Mutating an antibody Fv against archaeal ribosomal protein uL13

The target was uL13, a protein of the large ribosomal subunit in Archaea. Its site was a largely helical surface where exposed aromatic and aliphatic side chains lay among lysines and arginines.

Target sequence: MTEKIIIDAEGGVMGRIAAFAAKQALFGKEVVIVNCEHAAITGSPRRIIEGYQQKRGRGGTAQRGPYFPKSPERVMKRTVRGMLSHTQFRGRAAFKRVICYDAVPAEYQASKKTSMKREIKTKSINLARLSREL

Starting antibody Fv: VH: EVQLVESGGGLVQPGGSLRLSCAASGYTFDDYYLNWVRQAPGKGLEWVGDIDPDIDVTNYNQNFKDRFTISRDKSKNTAYLQMNSLRAEDTAVYYCAREVTIRGPLIYFDYWGQGTLVTVSS VL: DIQMTQSPSSLSASVGDRVTITCRASESISYGGNNYFNWFQQKPGKAPKLLIYSVSSLQSGVPSRFSGSGSGTDFTLTISSLQPEDFATYYCHQLGDGDSAFGQGTKVEIK

Predicted starting complex, target first:
């Protein structure tokens, strides 16, 4: 029987959520991550924004180059992808088990969700703000 | 310094129950998966299961999922292995081990406790 | 589930010998390259100790005479010049589908 986990990303650290999702997906579980827009990246907001802006600039031409995503759910999903080997069969299968949403879609509004919220005592920026700056 | 100390092993009759503890110190308990691994006398290592101590999510070796339960108490920096319906073949040294997960999925077990012996015998 | 088979199950060797231990997975389990395959050393009465992580990366404090290699289903631990403290049992380990699996172990003994 396939186990399904619904994570509420609000107040959680993106890297920790993505690592968790990748591991559970490798164990064959389906992982749904909601409220990705409210997940945080720890560190200097200025340095984080500049780093992501640089990634988007490299992929911004109409002719070539990979497009780096802007929306919070795609940033989260890209982070999960980086923790899996998308070029290997098992990594690709695990990646397909992870589904991310910016907010909470109607189908998951009433669902039981697991919080990964924790007190963040250092500088941070959430994905909604990061998205606005990109 | 990272330390893991198992306790709660001992002699128990078949069909009995026992709860093992793994007390962790020297690191942030919530940041690392904790694994249980056992070794029957003269045999190799067998993974039992793990726990994400931050959110209480577990994975189990399917051979144990009906009889063994992993849990934790964050306030005590302690993980537990509850073993029920014990059999003679469950006789082993039980280790806890810390898993490095901060930058990705399961990579490796970097610190181990010294183990606690469980003997299941009439 | 993935089965990990080590070869040999035991070996006898002299100090200074080159020792090679292999580990074969029952199916390909590569996930993002090298992140999921490890080697452990265990001496009698002691807990296992991490030697090599992510196929070929030496854990801090592990001598350079230890090396790991491999990909796909076949992995190798090599000890280039065996020392007295290297007589132990060695286990491979990998994350499997739905579990975490160890090989059965290879005992390295003094000849």
């Amino acid at each position: 029987m396939t186990e399904k986990i619904i994570i509420d990303a609000e107040g959680g650290v993106m890297g920790r959520i993505a690592a968790f999702a990748a591991k559970q997906a490798l164990f064959g579980k389906e992982v749904v991550i909601v409220n990705c827009e409210h997940a945080a990246i720890t560190g200097s907001p200025r340095r984080i924004i500049e780093g992501y802006q640089q990634k988007r600039g490299r992929g911004g031409t109409a002719q070539r180059g990979p497009y780096f995503p802007k929306s919070p759910e795609r940033v989260m999903k890209r982070t999960v992808r980086g923790m899996l080997s998308h070029t290997q069969f098992r990594g690709r299968a695990a990646f397909k088990r992870v589904i991310c949403y910016d907010a909470v879609p109607a189908e998951y509004q009433a669902s039981k969700k697991t919080s990964m919220k924790r007190e963040i005592k250092t500088k941070s920026i959430n994905l909604a703000r990061l998205s606005r700056e990109l | 310094e990272v330390q893991l100390v198992e306790s709660g092993g001992g002699l128990v009759q078949p069909g009995g129950s026992l709860r093992l503890s793994c007390a962790a110190s020297g690191y942030t308990f919530d940041d690392y998966y904790l694994n249980w691994v056992r070794q029957a006398p003269g045999k190799g290592l067998e993974w039992v299961g793990d726990i994400d101590p931050d959110i209480d999510v577990t994975n189990y070796n399917q051979n144990f999922k009906d009889r063994f339960t992993i849990s934790r108490d964050k306030s005590k920096n302690t993980a537990y292995l509850q073993m029920n319906s014990l059999r003679a073949e469950d006789t082993a040294v039980y280790y806890c081990a810390r898993e490095v997960t901060i930058r990705g999925p399961l990579i490796y077990f970097d610190y181990w406790g010294q183990g606690t012996l469980v003997t299941v015998s009439s | 589930d993935i089965q990990m088979t080590q070869s040999p199950s035991s070996l006898s060797a002299s100090v200074g010998d080159r020792v090679t231990i292999t580990c074969r997975a029952s199916e390909s389990i590569s996930y993002g390259g090298n992140n999921y395959f490890n080697w452990f050393q265990q001496k009698p009465g002691k807990a296992p100790k991490l030697l090599i992580y992510s196929v070929s990366s030496l854990q801090s404090g592990v001598p350079s005479r230890f090396s790991g290699s491999g990909s796909g289903t076949d992995f190798t631990l090599t000890i280039s010049s065996l020392q007295p403290e290297d007589f132990a049992t060695y286990y491979c380990h990998q994350l499997g589908d739905g579990d975490s699996a160890f090989g059965q172990g290879t005992k390295v003994e003094i000849k």

All structures and outcomes here were computed, with a predicted interface rather than an experiment deciding each ranking. Residues are numbered sequentially along each chain, not by an antibody convention.

In the starting model, heavy-chain D50 and E99 formed salt bridges with target K23, as heavy-chain D31 did with target R16 and R118. Heavy-chain I55 and V57 covered target F20, while target F27 met heavy-chain W47 and N59 and light-chain L95. The light chain also engaged target L26 and R90. Each candidate was made from the best design so far, the incumbent, and compared with it.

The first candidate changed T to F at heavy-chain position 101, and predicted affinity fell. This CDR-H3 threonine had no consistent contact with the target. Phenylalanine offered more hydrophobic surface, but the complex could not be modelled reliably, so the contacts did not explain the loss.

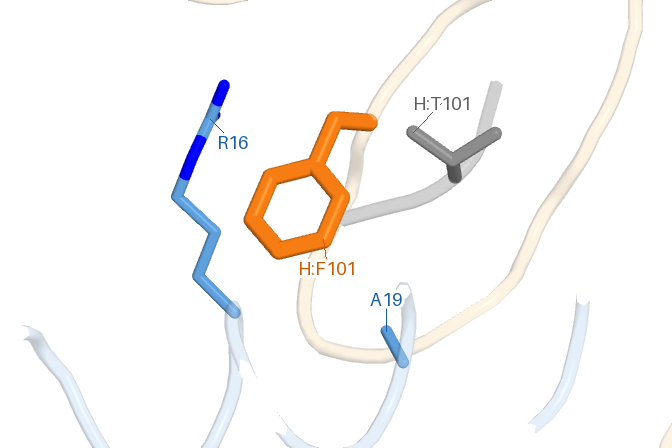
Heavy-chain T to F at position 101 near target R16 and A19, with the old side chain gray, the new one orange and target residues blue. Each close-up shows one of several predicted models, with close polar atoms joined by dashes; the discussion ignores those that don't recur across predictions.

With E to D at heavy-chain position 99, predicted binding was far weaker. The glutamate, in CDR-H3, had formed a salt bridge with target K23, and the mutant had no dependable placement. Aspartate keeps the charge but is one methylene shorter, which suggested that reach mattered as well as charge.

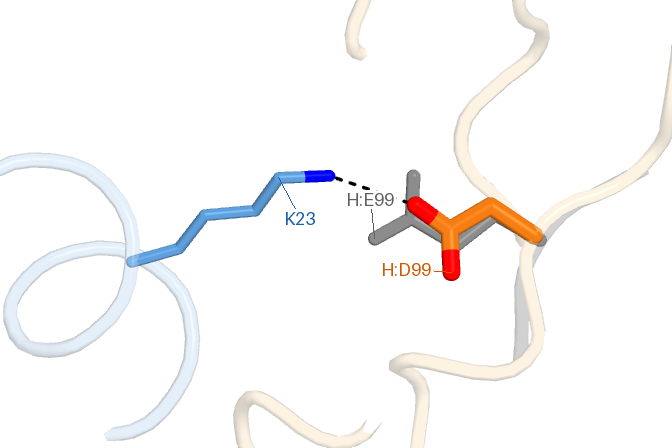
Heavy-chain E to D at position 99, shown with target K23.

A candidate carrying N to H at heavy-chain position 59 ranked far lower. In CDR-H2, the asparagine had hydrogen-bonded to target Q24 and K29 while resting against F27. Histidine can also form hydrogen bonds, but its larger ring probably could not reproduce that geometry. Its own contacts remained uncertain.

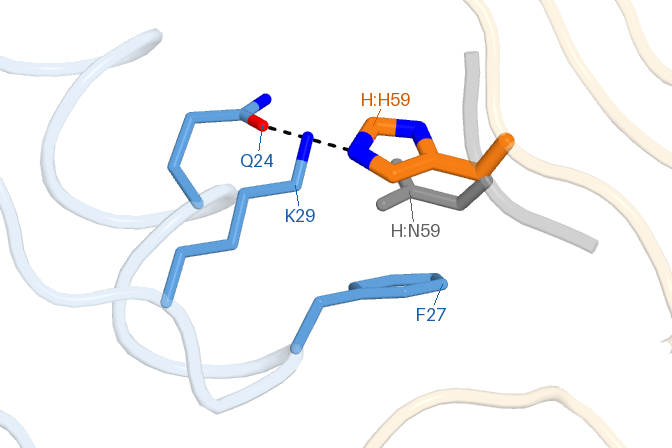
Heavy-chain N to H at position 59 among target Q24, F27 and K29.

Mutating G to D at light-chain position 32 was expected to hurt badly. The CDR-L1 glycine had only grazed target S85 and Q88, and no trustworthy arrangement emerged for the mutant, so contacts offered little explanation. The loop may have needed glycine's small size or backbone freedom.

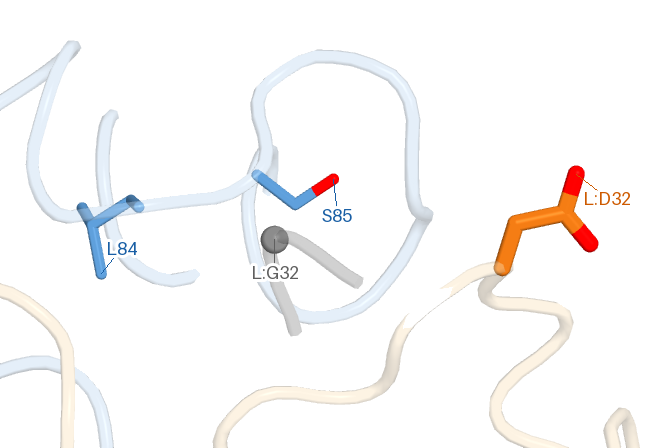
Light-chain G to D at position 32 beside target L84 and S85.

Changing D to E at light-chain position 99 left predicted affinity about level. Either acid at this CDR-L3 position only brushed target F27, so the extra length found no new partner. Elsewhere, heavy-chain P105 lost its packing against target L26. The mutation was not kept.

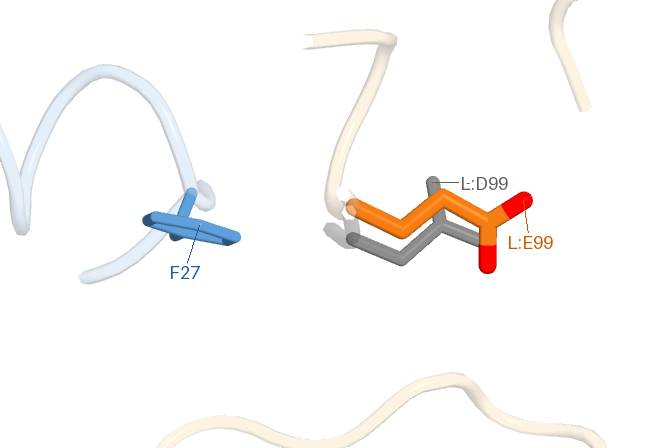
Light-chain D to E at position 99, shown with target F27.

Predicted affinity fell sharply with N to M at heavy-chain position 59. Methionine could in principle lie against target F27, but it lacks the amide suited to hydrogen bonding with target Q24 and K29. No reliable complex was obtained. Taken with the histidine result, this pointed to a need for a compact polar group.

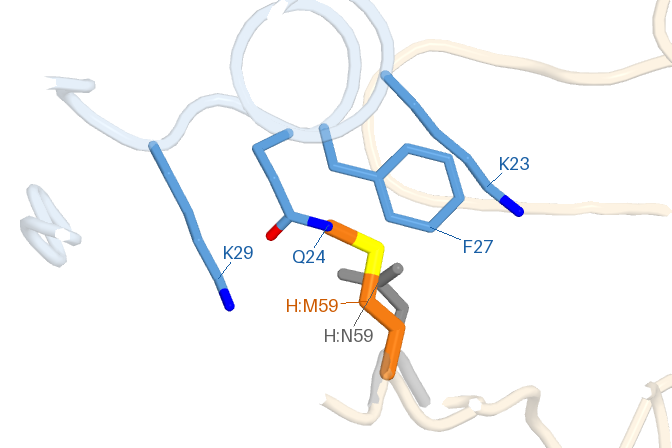
Heavy-chain N to M at position 59 with target K23, Q24, F27 and K29.

The next candidate, P to V at heavy-chain position 105, ranked far below the incumbent. The CDR-H3 proline had nestled against target A22, K23, L26 and M83, whereas the valine could not be located with confidence. Both are small and nonpolar, so the loss may have reflected proline's ring shape or its restraint of the loop backbone.

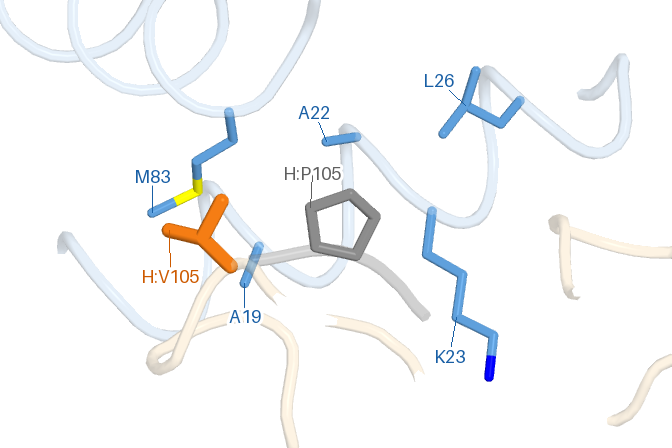
Heavy-chain P to V at position 105 with target A19, A22, K23, L26 and M83.

Mutating E to Y at heavy-chain position 99 made predicted binding much weaker. Tyrosine has length and a hydroxyl, but no negative charge to replace the salt bridge with target K23. That loss was a plausible cause, although the mutant's structure was too uncertain to confirm it.

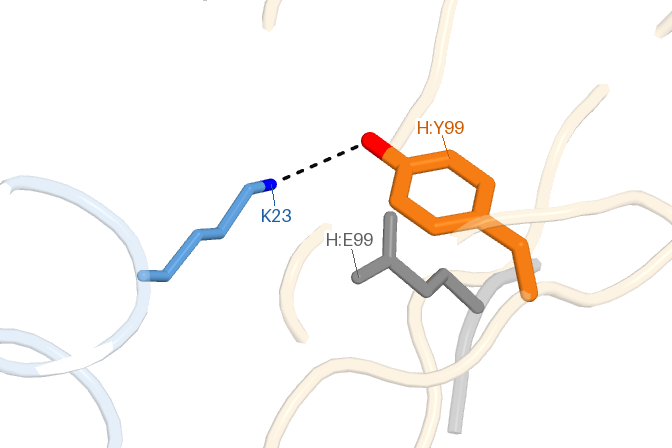
Heavy-chain E to Y at position 99 beside target K23.

For E to W at heavy-chain position 99, predicted affinity also dropped steeply. A bulky neutral ring replaced the partner of target K23, and the binding geometry was unresolved. Since a shorter acid and two aromatics had all fared poorly, the position appeared to need glutamate's charge and length together.

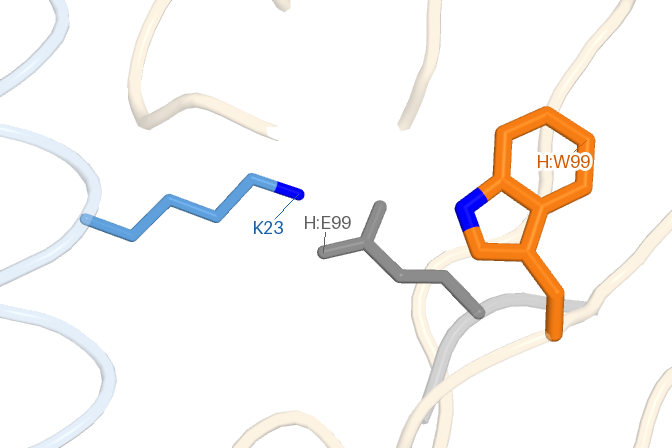
Heavy-chain E to W at position 99, drawn with target K23.

Changing V to S at heavy-chain position 57 lowered predicted affinity. This CDR-H2 valine had leaned on the ring of target F20. Serine is smaller and polar, and probably gave up that hydrophobic contact, though its placement was unreliable.

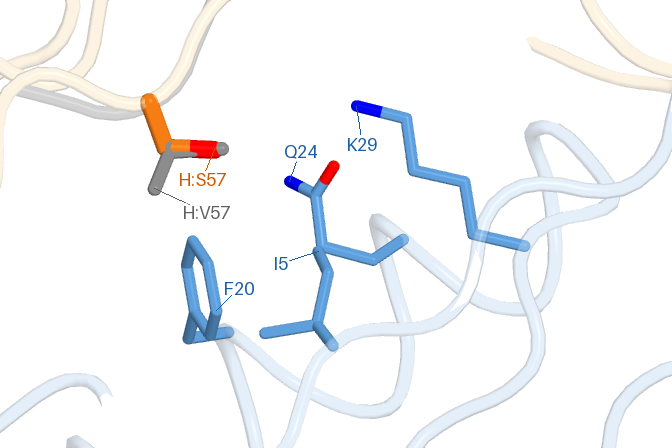
Heavy-chain V to S at position 57 with target I5, F20, Q24 and K29.

The candidate with V to K at heavy-chain position 57 ranked much lower. It exchanged the compact neighbor of target F20 for a long, charged chain and yielded no convincing complex. Poor packing may have been compounded by bringing a positive charge near target K29.

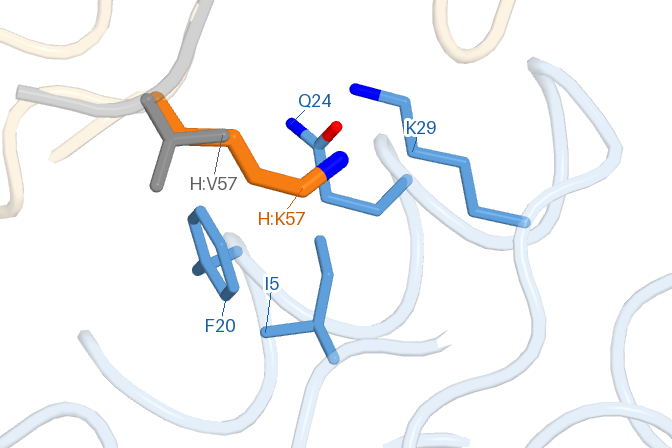
Heavy-chain V to K at position 57 among target I5, F20, Q24 and K29.

Predicted binding was far weaker after V to L at heavy-chain position 57. Leucine preserved the hydrophobic character that suited target F20, yet its contacts could not be established. Across the three replacements, the likeliest reading was that valine's short, beta-branched shape mattered along with its chemistry. A substitution that looks conservative can still fit badly.

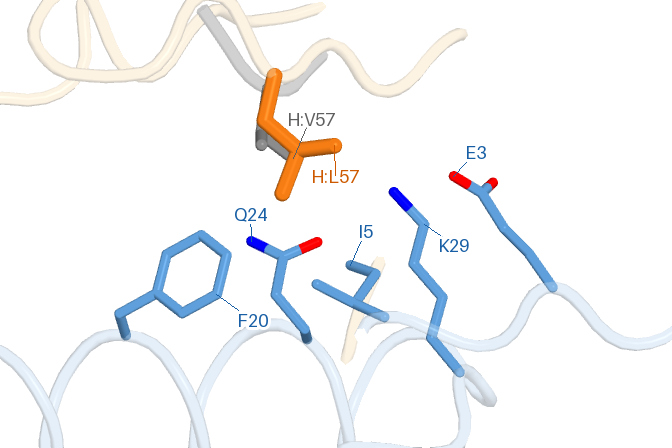
Heavy-chain V to L at position 57 with target E3, I5, F20, Q24 and K29.

With G to R at light-chain position 98, the ranking was essentially unchanged. The CDR-L3 glycine had skimmed target L26, F27 and R90. Arginine gained a hydrogen bond between its backbone and that of target L26, but put its positive charge near target R97, and heavy-chain P105 lost its packing with target L26. Gains and costs may have cancelled, and the incumbent stayed.

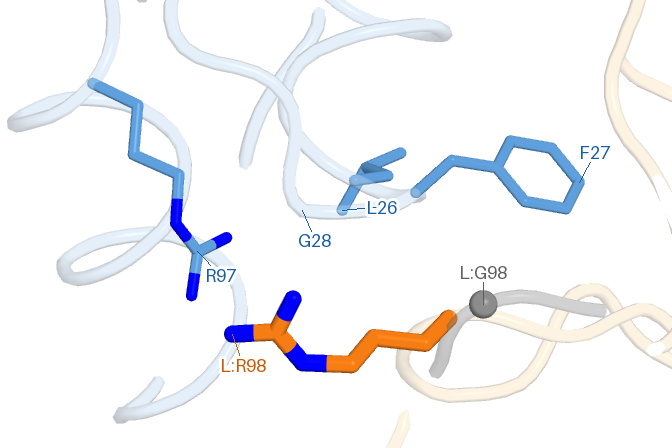
Light-chain G to R at position 98 with target L26, F27, G28 and R97.

The mutation P to T at heavy-chain position 105 was expected to hurt. Proline's fit against target A22, K23, L26 and M83 gave way to an uncertain arrangement. Threonine cost less than valine had, for reasons the contacts did not reveal, but both results were consistent with a role for the proline ring.

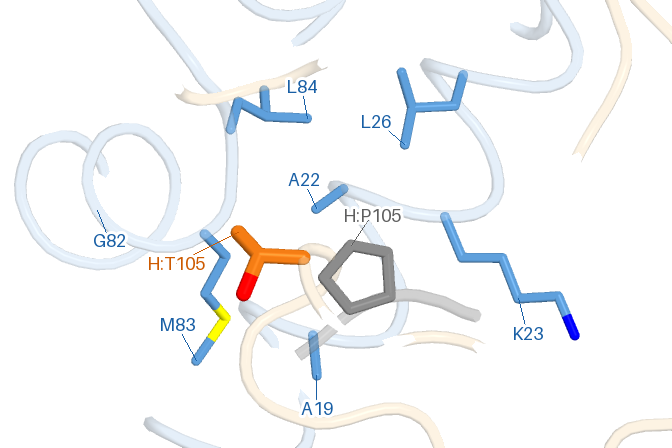
Heavy-chain P to T at position 105 with target A19, A22, K23, L26, G82, M83 and L84.

Changing D to I at heavy-chain position 50 brought a large fall in predicted affinity. This CDR-H2 aspartate had supplied the other salt bridge to target K23, which isoleucine cannot form, and the mutant could not be placed with assurance. Alongside the results at heavy-chain position 99, this suggested that the lysine was best met by both acids.

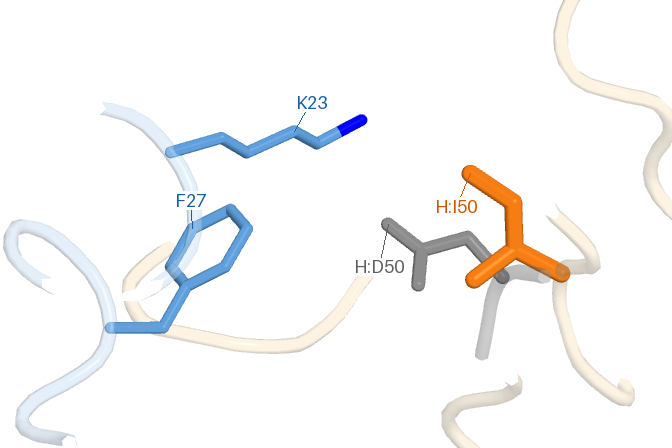
Heavy-chain D to I at position 50 beside target K23 and F27.

With S to I at light-chain position 100, predicted affinity rose. Both residues at this CDR-L3 position made only glancing contact with target F27. The differences lay elsewhere: light-chain E27 gained a salt bridge with target R90, while light-chain Y36 and L95 stopped packing against target L26. The larger side chain may have acted indirectly by shifting the light-chain loops. This candidate became the incumbent.

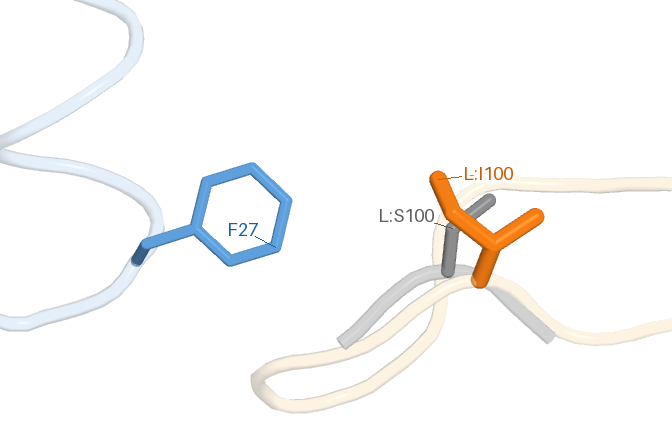
Light-chain S to I at position 100, shown with target F27.

On that background, D to H at heavy-chain position 52 made predicted binding stronger. The CDR-H2 aspartate had scarcely reached target F20, whereas histidine packed against it, and heavy-chain V57 gained contact with target I5. An imidazole ring is plausibly a better neighbor for phenylalanine than a carboxylate, which is costly to remove from water. The mutation was carried forward.

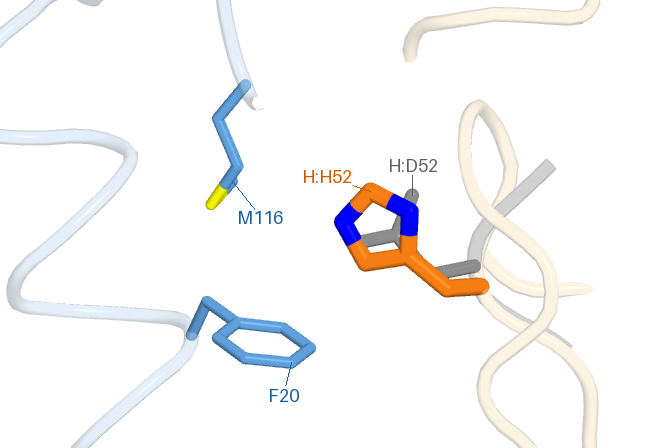
Heavy-chain D to H at position 52 with target F20 and M116.

The best design overall combined S to I at light-chain position 100 with D to H at heavy-chain position 52. It ranked far higher than the start, and its interface was predicted with moderate confidence.

Final antibody Fv: VH: EVQLVESGGGLVQPGGSLRLSCAASGYTFDDYYLNWVRQAPGKGLEWVGDIHPDIDVTNYNQNFKDRFTISRDKSKNTAYLQMNSLRAEDTAVYYCAREVTIRGPLIYFDYWGQGTLVTVSS VL: DIQMTQSPSSLSASVGDRVTITCRASESISYGGNNYFNWFQQKPGKAPKLLIYSVSSLQSGVPSRFSGSGSGTDFTLTISSLQPEDFATYYCHQLGDGDIAFGQGTKVEIK

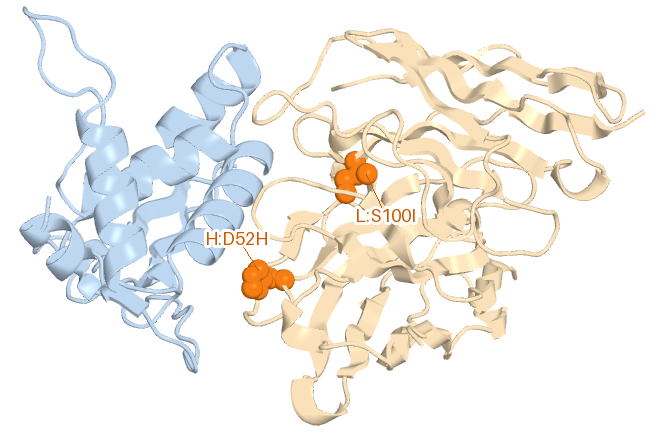
The whole final complex, with the target pale blue, the binder pale orange and the side chains that differ from the start as orange spheres.

The predictions favored a binder that met target K23 with two acids, aspartate at heavy-chain position 50 and glutamate at 99, and kept asparagine at heavy-chain position 59 for target Q24, F27 and K29. Around target F20, they preferred a compact valine at heavy-chain position 57 and a histidine ring at 52. Proline was preferred at heavy-chain position 105, which in the final model packed only against target M83. Heavy-chain D31, Y33, W47 and I55 also contributed contacts, but were never varied.

In the light chain, the predictions favored glycine at position 32 and isoleucine at 100, the latter accompanied by a salt bridge from light-chain E27 to target R90, while the mutations at 98 and 99 made little difference. In the heavy chain, they argued against shortening or removing the acids around target K23, replacing the amide at 59, putting a smaller polar or a longer side chain at 57, giving up the proline at 105, or adding phenylalanine at 101. Both predicted gains came from positions that had made only marginal contact, with the central salt bridges and hydrogen bonds left in place.